# Fitting a minibinder to a class 3 adenylate cyclase

The target is a class 3 adenylate cyclase from Burkholderiales, possibly a single domain of the protein. Its binding site is formed mainly by helices and an adjoining loop, with hydrophobic side chains among polar and charged ones.

Target sequence: MGTTKERAILFADLRGSTALYLKLGNTEAATVVTQSLSLLGQIVAKGGGRVVKTLGDGLMAVFDQADPAVEVAVSLHDSLERLAPIAQHQAARHGAIRLKVAIAWGEMVEVDGDCFGDAVNVAARLLDLAGDHETLTTGPLLRELPSDQQERFRSIDKLHLRGRKEPVPVLRMEARRFGDTLSTVIMDAQETDMPDGIRLNWLGTERVFSTASMPLVLGRSPQASFCVSDSRVSRSHARIESHSGHIYLSDLSYNGTHVRFDGDDQALTLRRGTCTLHGSGVISLGAPSTDPTSTQIRFDVLSFSDTLPQC

Starting 70-residue minibinder: RTLREIFEEMKDSEFGEVLKNFDYDEFEDYLDEYDLDYDTLFADEDLDEDEMFLIKSLAMMYFLIYKASQ

Backbone model:
Amino acid sequence: MGTTKERAILFADLRGSTALYLKLGNTEAATVVTQSLSLLGQIVAKGGGRVVKTLGDGLMAVFDQADPAVEVAVSLHDSLERLAPIAQHQAARHGAIRLKVAIAWGEMVEVDGDCFGDAVNVAARLLDLAGDHETLTTGPLLRELPSDQQERFRSIDKLHLRGRKEPVPVLRMEARRFGDTLSTVIMDAQETDMPDGIRLNWLGTERVFSTASMPLVLGRSPQASFCVSDSRVSRSHARIESHSGHIYLSDLSYNGTHVRFDGDDQALTLRRGTCTLHGSGVISLGAPSTDPTSTQIRFDVLSFSDTLPQC
Amino acid sequence: RTLREIFEEMKDSEFGEVLKNFDYDEFEDYLDEYDLDYDTLFADEDLDEDEMFLIKSLAMMYFLIYKASQ
Repeated sequence: MGTTKERAILFADLRGSTALYLKLGNTEAATVVTQSLSLLGQIVAKGGGRVVKTLGDGLMAVFDQADPAVEVAVSLHDSLERLAPIAQHQAARHGAIRLKVAIAWGEMVEVDGDCFGDAVNVAARLLDLAGDHETLTTGPLLRELPSDQQERFRSIDKLHLRGRKEPVPVLRMEARRFGDTLSTVIMDAQETDMPDGIRLNWLGTERVFSTASMPLVLGRSPQASFCVSDSRVSRSHARIESHSGHIYLSDLSYNGTHVRFDGDDQALTLRRGTCTLHGSGVISLGAPSTDPTSTQIRFDVLSFSDTLPQC
Repeated sequence: RTLREIFEEMKDSEFGEVLKNFDYDEFEDYLDEYDLDYDTLFADEDLDEDEMFLIKSLAMMYFLIYKASQ
């Protein structure tokens, strides 16, 4: 168990990539998104942060100080703002690439390179609530900032966060203008297809999992959420997780995980990596998809309100 | 550096497979429709290479969405 420290957690999420997956082809879209996330991570690192992990179309980073985290958020938004002329015209007709950021300050524990604690949970909840082109935070981060940086933020509401007794004040960073011709903040009004779950099918056995049931473990262990019988599959081979309205697949195995989306003729290979799942396709555990004896699990990403199982 | 030179650099990167069916003349035409070029994308601030490549990657994502939507 690691020691606790107060740090800033930053989540950044590139939205709009779903259109790429659906229209361009999932392998090509994943390549573009993965490279873009790597570059976001390099900007984070140069700004004094550490990327903890990437989660499909987003990343999680930690900073020892609050001020550098805010400056990175500004830099990321500035990069996207340079494309505002395209975003303004394209968003309603074709979908737009959008960025949202959440930052929280608080105690956290670092274990095996990953971070856990209240600040991580708060930042994740803030990211879910953030609109496009917004950076959200709460009072603890603001109190760690110099006064000139505090002036960037405006209180917008109070939110009830799970596990909190009292509403938590939420602050939004003032958006930088794209220019005089872009005097209004573009709000997310066009994207309504957020995943609510996933259907998995292996050898005729079908299971539907809501995002509330995640993370899911795929593997050979009897304790796995989706258990398969194949000696090439690790006991805890892969994990499916929900974060910020996206469903991610992460490889944890010795032999790798392969993903082929329907409509594509090439598979994406994951070796201790992560990708976003969209639409439908096949997950191959422990052997390439070209091996007909491999464990091949069909998946379908589902968009529905799941307070009750769909039958 | 011109947008053409930047675009050719992207073809030599991991984006090469994505871009093999598109050319930079189409990409430049798309950007020109919105009055975007090297001067409007890169020249008004000190940007490092990683920031410039991020902006290029995001612009390419918009272009690919546009092409897929036609």

The binder's fifth helix initially lies against target residues including Leu20, Leu39, Ile43, Leu83 and Ile97, while binder Asp44 forms a salt bridge with target Arg82. All structures and changes in binding here are computed, not measured. Each candidate makes substitutions in the running best binder, beginning with the starting design.

## Lys51, Leu59 and Lys65

Problem: This candidate has lysine in place of Glu51, leucine in place of Ala59 and lysine in place of Ile65. Glu51 contacts target Ile43 and Ser75, Ala59 meets target Leu83, and Ile65 nestles among target Ala19, Leu20, His94 and Ile97. Does predicted binding drop?

Solution: Yes, it drops, and the starting design stays. No reliable pose emerges. A charge in the largely hydrophobic surroundings of position 65 may be costly, though any of the three could be responsible.

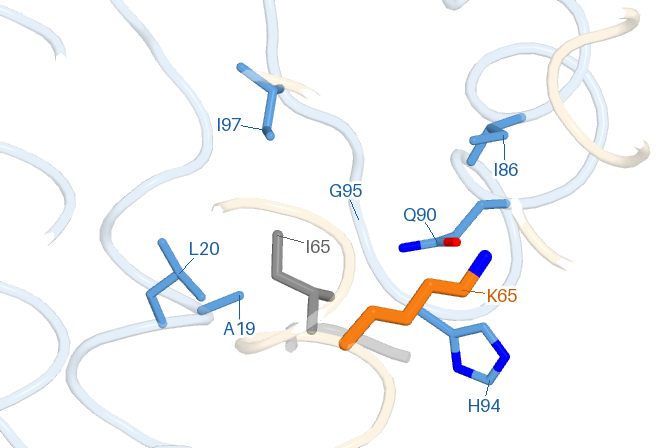
Lysine (orange) in place of Ile65 (gray), overlaid on the earlier pose near target Ala19, Leu20, His94 and Ile97 (blue). Dashes in these pictures mark polar contacts in a single prediction; only those that persist from model to model count as bonds in the text.

## Gln14, Gly15 and Phe62

Problem: Consider glutamine in place of Glu14, glycine in place of Phe15 and phenylalanine in place of Tyr62. Glu14 grazes target Thr31 and Gln35, and Phe15 rests on target Val32 and Gln35. Tyr62 lies against target Leu83, Ile86 and Ala87 and hydrogen-bonds to the target's Ile97 backbone. How would this candidate fare?

Solution: Likely better, and it becomes the running best. In a shifted pose, the Gly15 backbone hydrogen-bonds to target Thr31, while Phe62 loses the Ile97 bond but reaches target Leu80. A ring without a hydroxyl may suit this hydrophobic patch, but its contribution is not isolated.

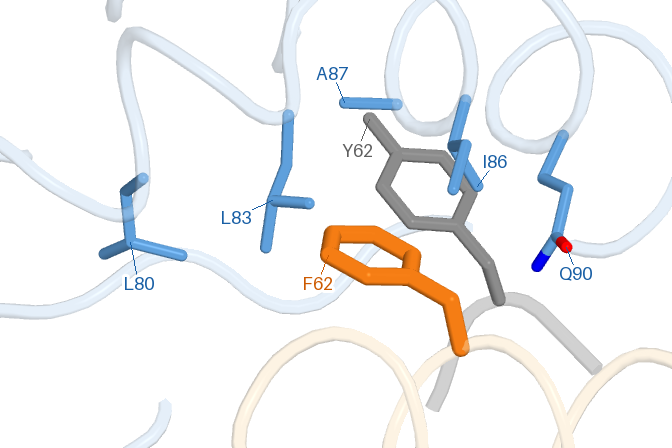
Phenylalanine in place of Tyr62, overlaid in the new pose among target Leu80, Leu83, Ile86, Ala87 and Gln90.

## Val68

Problem: Take valine in place of Ala68, which sits against target Leu24 near the end of the binder's fifth helix. Is it expected to enhance or reduce affinity?

Solution: It is expected to reduce affinity sharply and is dropped. The binder cannot be placed with confidence. Valine's branched side chain may crowd the contact or weaken the helix.

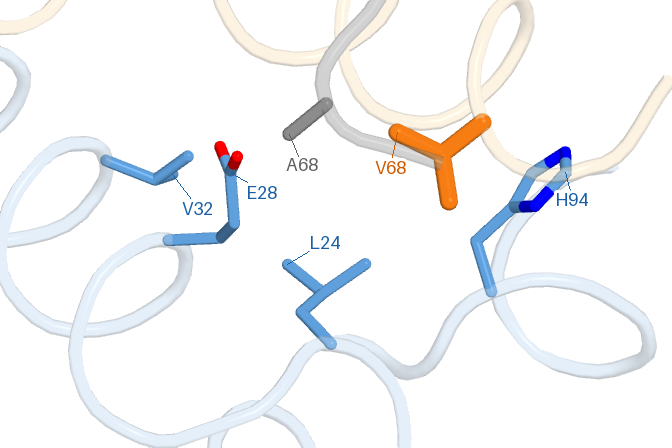
Valine in place of Ala68, overlaid on the earlier pose near target Leu24, Glu28, Val32 and His94.

## Lys1, Glu14 and Lys16

Problem: Put lysine in place of Arg1, glutamate in place of Gln14 and lysine in place of Gly16. Arg1 hydrogen-bonds to target Gln42, Gln14 brushes target Thr34, and Gly16 skims target Thr31 and Gln35. Would you predict a stronger or weaker binder?

Solution: Much weaker, by prediction, so none is kept. With no dependable pose, contacts cannot explain the loss.

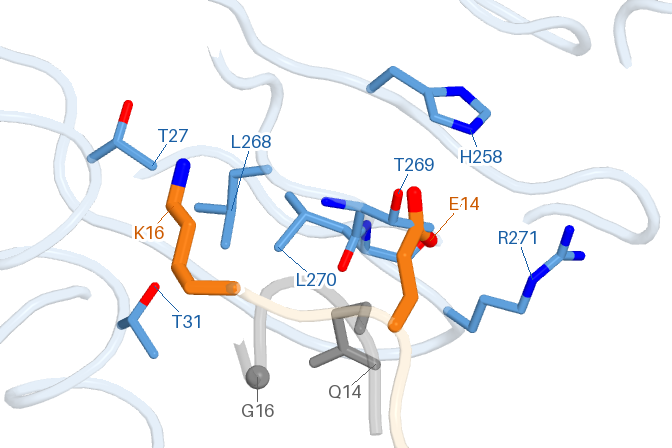
Lysine in place of Gly16 and glutamate in place of Gln14, overlaid on the earlier pose near target Thr27, Thr31 and Arg271.

## Leu55

Problem: Try leucine in place of Ile55, which presses on target Ser79 and Arg82 from the fifth helix. Is the modelled effect on affinity enhancing, neutral or detrimental?

Solution: Strongly detrimental in the model, so Ile55 stays. The pose is uncertain. Because these side chains are isomers, shape probably matters in this setting.

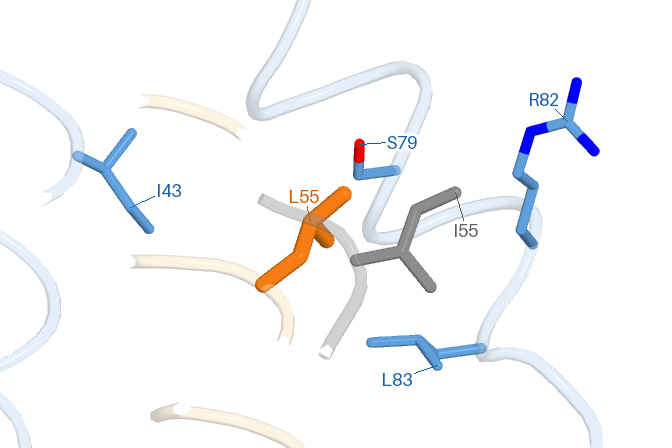
Leucine in place of Ile55, overlaid on the earlier pose near target Ile43, Ser79, Arg82 and Leu83.

## Ala55

Problem: Now judge alanine in place of Ile55, at the same contact with target Ser79 and Arg82. Does predicted binding drop?

Solution: Yes, steeply, and Ile55 again stays. No trustworthy pose results. A lone methyl group probably leaves too much space unfilled.

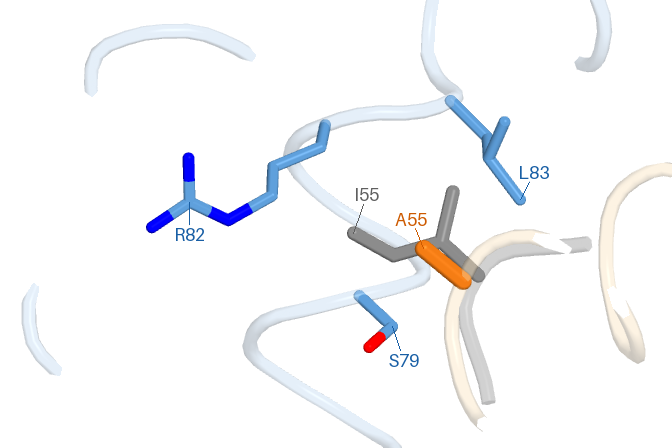
Alanine in place of Ile55, beside target Ser79, Arg82 and Leu83.

## Tyr10, His14 and Val59

Problem: Suppose the binder carries tyrosine in place of Met10, histidine in place of Gln14 and valine in place of Ala59. Met10, in the first helix, leans on target Gln35 and Leu39. The other two lightly touch target Thr34 and Leu83, respectively. How would it fare?

Solution: Likely far worse than the running best, which stands. Its placement is unresolved. Added bulk could crowd the interface, but no single substitution can be blamed.

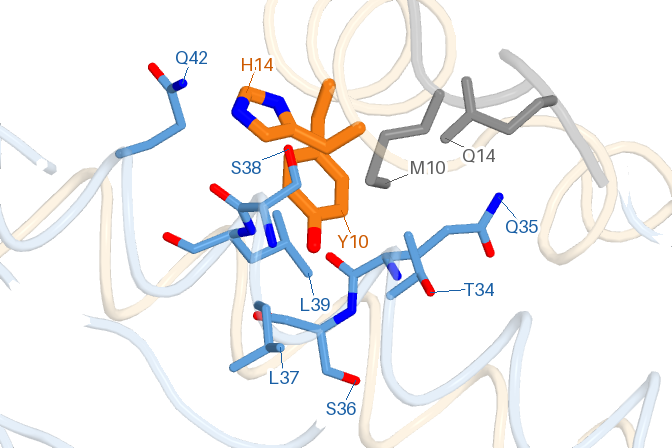
Histidine in place of Gln14 and tyrosine in place of Met10, overlaid on the earlier pose near target Thr34, Gln35 and Leu39.

## Phe14

Problem: Consider phenylalanine in place of Gln14, a loop residue that just reaches target Thr34. Is it expected to enhance or reduce affinity?

Solution: A large reduction is expected, and Gln14 remains. There is no reliable pose, and so slight a former contact does not explain so large an effect.

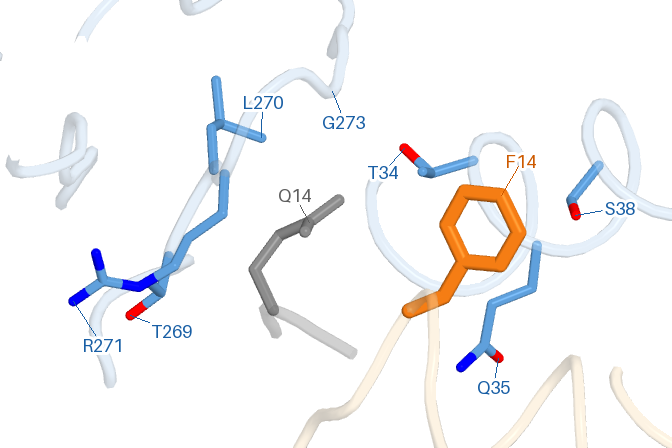
Phenylalanine in place of Gln14, overlaid on the earlier pose near target Thr34, Gln35, Ser38 and Leu270.

## Met51

Problem: Take methionine in place of Glu51, which sits early in the fifth helix and now has no persistent target contact. Would you predict a stronger or weaker binder?

Solution: Stronger, by prediction, and this becomes the running best. The pose shifts, and Met51 settles against target Ile43 and Lys46. A flexible, nonpolar side chain plausibly suits the isoleucine and the lysine's hydrocarbon stem better than a carboxylate does.

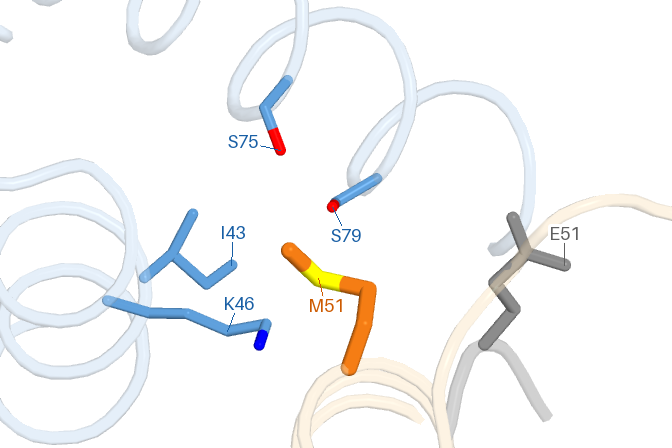
Methionine in place of Glu51, overlaid in the new pose near target Ile43, Lys46, Ser75 and Ser79.

## Phe30, Glu36, Tyr40 and Leu55

Problem: This candidate has phenylalanine in place of Tyr30, glutamate in place of Leu36, tyrosine in place of Thr40 and leucine in place of Ile55. Tyr30, in the third helix, touches target Ile86 and hydrogen-bonds to its backbone. Loop residue Leu36 meets target Pro85, Thr40 has no lasting contact, and Ile55 meets target Arg82. Is the modelled effect on affinity enhancing, neutral or detrimental?

Solution: Enhancing in the model, and all four carry forward. The pose moves again. Phe30 lies against target Ile86 and His89, Glu36 has no steady partner, the Tyr40 backbone hydrogen-bonds to target Arg82, and Leu55 contacts target Ser79 and Arg82. Leu55 fared badly alone, so its fit probably depends on the surrounding residues and pose. Credit belongs to the group.

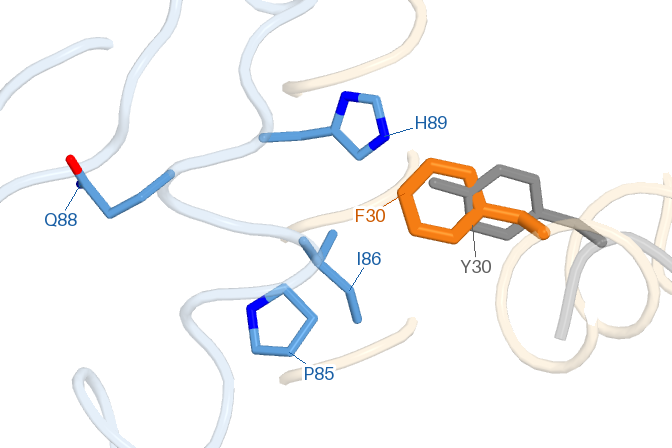
Phenylalanine in place of Tyr30, beside target Pro85, Ile86, Gln88 and His89.

## Ile66

Problem: Judge isoleucine in place of Tyr66, which rests on the target's loop at His89, Ala91 and Ala92. Does predicted binding drop?

Solution: Yes, greatly, so Tyr66 is retained. No convincing pose appears. Isoleucine probably lacks the reach and flat surface needed to cover this loop.

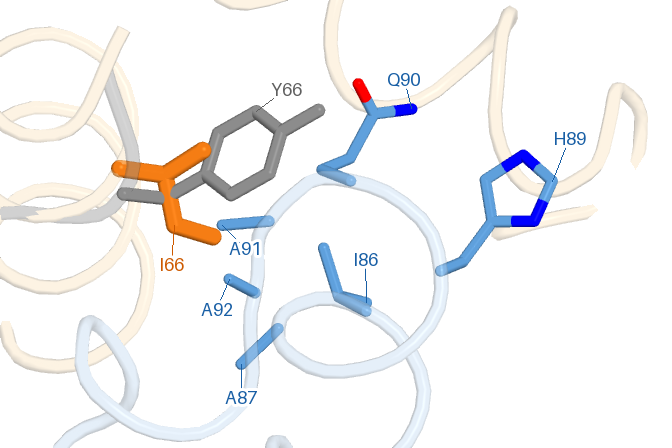
Isoleucine in place of Tyr66, near target His89, Gln90, Ala91 and Ala92.

## Arg15, Gln58, Tyr67 and Glu69

Problem: Put arginine in place of Gly15, glutamine in place of Leu58, tyrosine in place of Lys67 and glutamate in place of Ser69. Gly15 now lacks a stable contact, Leu58 lies against target Leu39 and Leu40, Lys67 grazes target Lys23, and Ser69 meets target Ala92. How would the binder fare?

Solution: Likely far worse than the running best, which is unchanged. The pose is undetermined. A polar amide facing two leucines is one plausible cause among the four substitutions.

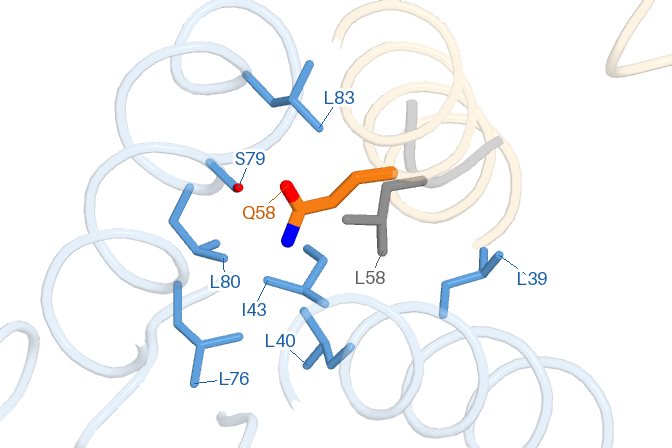
Glutamine in place of Leu58, overlaid on the earlier pose among target Leu39, Leu40, Ile43 and Leu80.

## Phe55

Problem: Try phenylalanine in place of Leu55, which contacts target Ser79 and Arg82. Is it expected to enhance or reduce affinity?

Solution: It is expected to reduce affinity, so Leu55 stays. The ring keeps both contacts and adds target Ile43 and Asp78, but binder Phe30 loses target His89, and binder Leu31 loses target Ile86. Extra bulk may disturb neighboring packing by more than the new contacts repay.

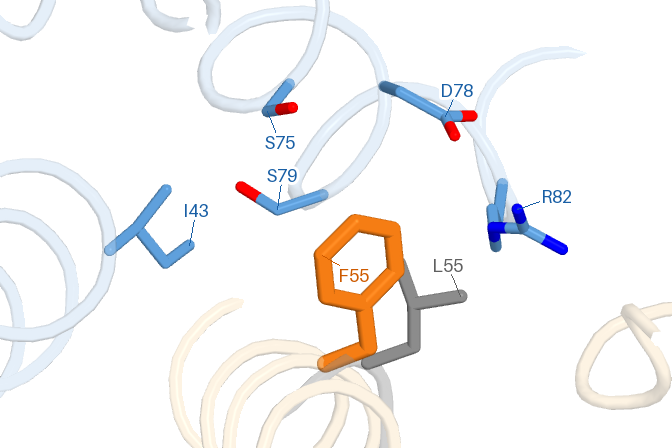
Phenylalanine in place of Leu55, overlaid in the new pose near target Ile43, Asp78, Ser79 and Arg82.

## Tyr44, Leu59 and Tyr68

Problem: Consider tyrosine in place of Asp44, leucine in place of Ala59 and tyrosine in place of Ala68. Loop residue Asp44 pairs with target Arg82, Ala59 touches target Leu83, and Ala68 meets target Leu20 and Lys23. Would you predict a stronger or weaker binder?

Solution: Much weaker, by prediction, and none is kept. No firm pose emerges. Losing the salt bridge or enlarging either alanine could contribute.

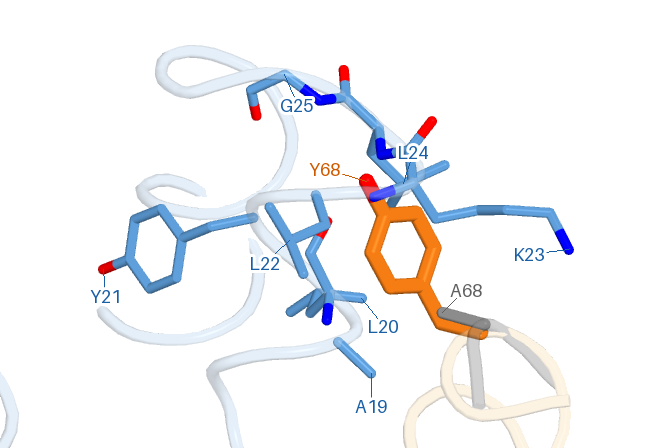
Tyrosine in place of Ala68, overlaid on the earlier pose near target Leu20, Lys23 and Leu24.

## What the predictions favor

The overall best is the candidate that adds Phe30, Glu36, Tyr40 and Leu55 to the earlier Gln14, Gly15, Phe62 and Met51. It is predicted to bind far better than the starting design, with a confidently modelled interface.

Final sequence: RTLREIFEEMKDSQGGEVLKNFDYDEFEDFLDEYDEDYDYLFADEDLDEDMMFLLKSLAMMFFLIYKASQ

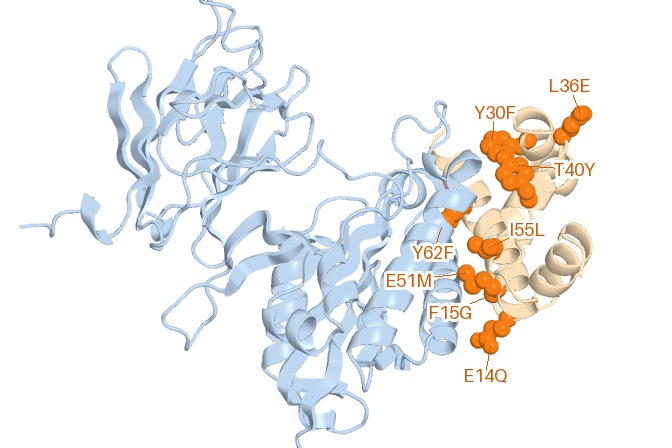
The final complex, with the target pale blue, the binder pale orange and substituted side chains as orange spheres.

The predictions favor a hydrophobic face on the binder's fifth helix. Met51, Leu54 and Leu58 cover the target's Leu39, Leu40 and Ile43 patch. Phe62 fits among target Leu80, Leu83 and Ile86, Ile65 meets target Leu20, Val32 and Ile97, and aromatic Tyr66 covers the target's His89 loop. Outside that helix, binder Phe30 rests on target Ile86, while binder Asp44, Asp48 and Lys20 form salt bridges with target Arg82, Lys46 and Glu28, respectively.

Binder position 55 favors a medium aliphatic side chain, with the choice of isoleucine or leucine apparently depending on context. Single substitutions argue against alanine or phenylalanine there, and against Phe14, Ile66 and Val68. Less directly, the grouped substitutions favor keeping binder positions 59 and 68 small, keeping Asp44, and avoiding polar or charged side chains at 58 and 65.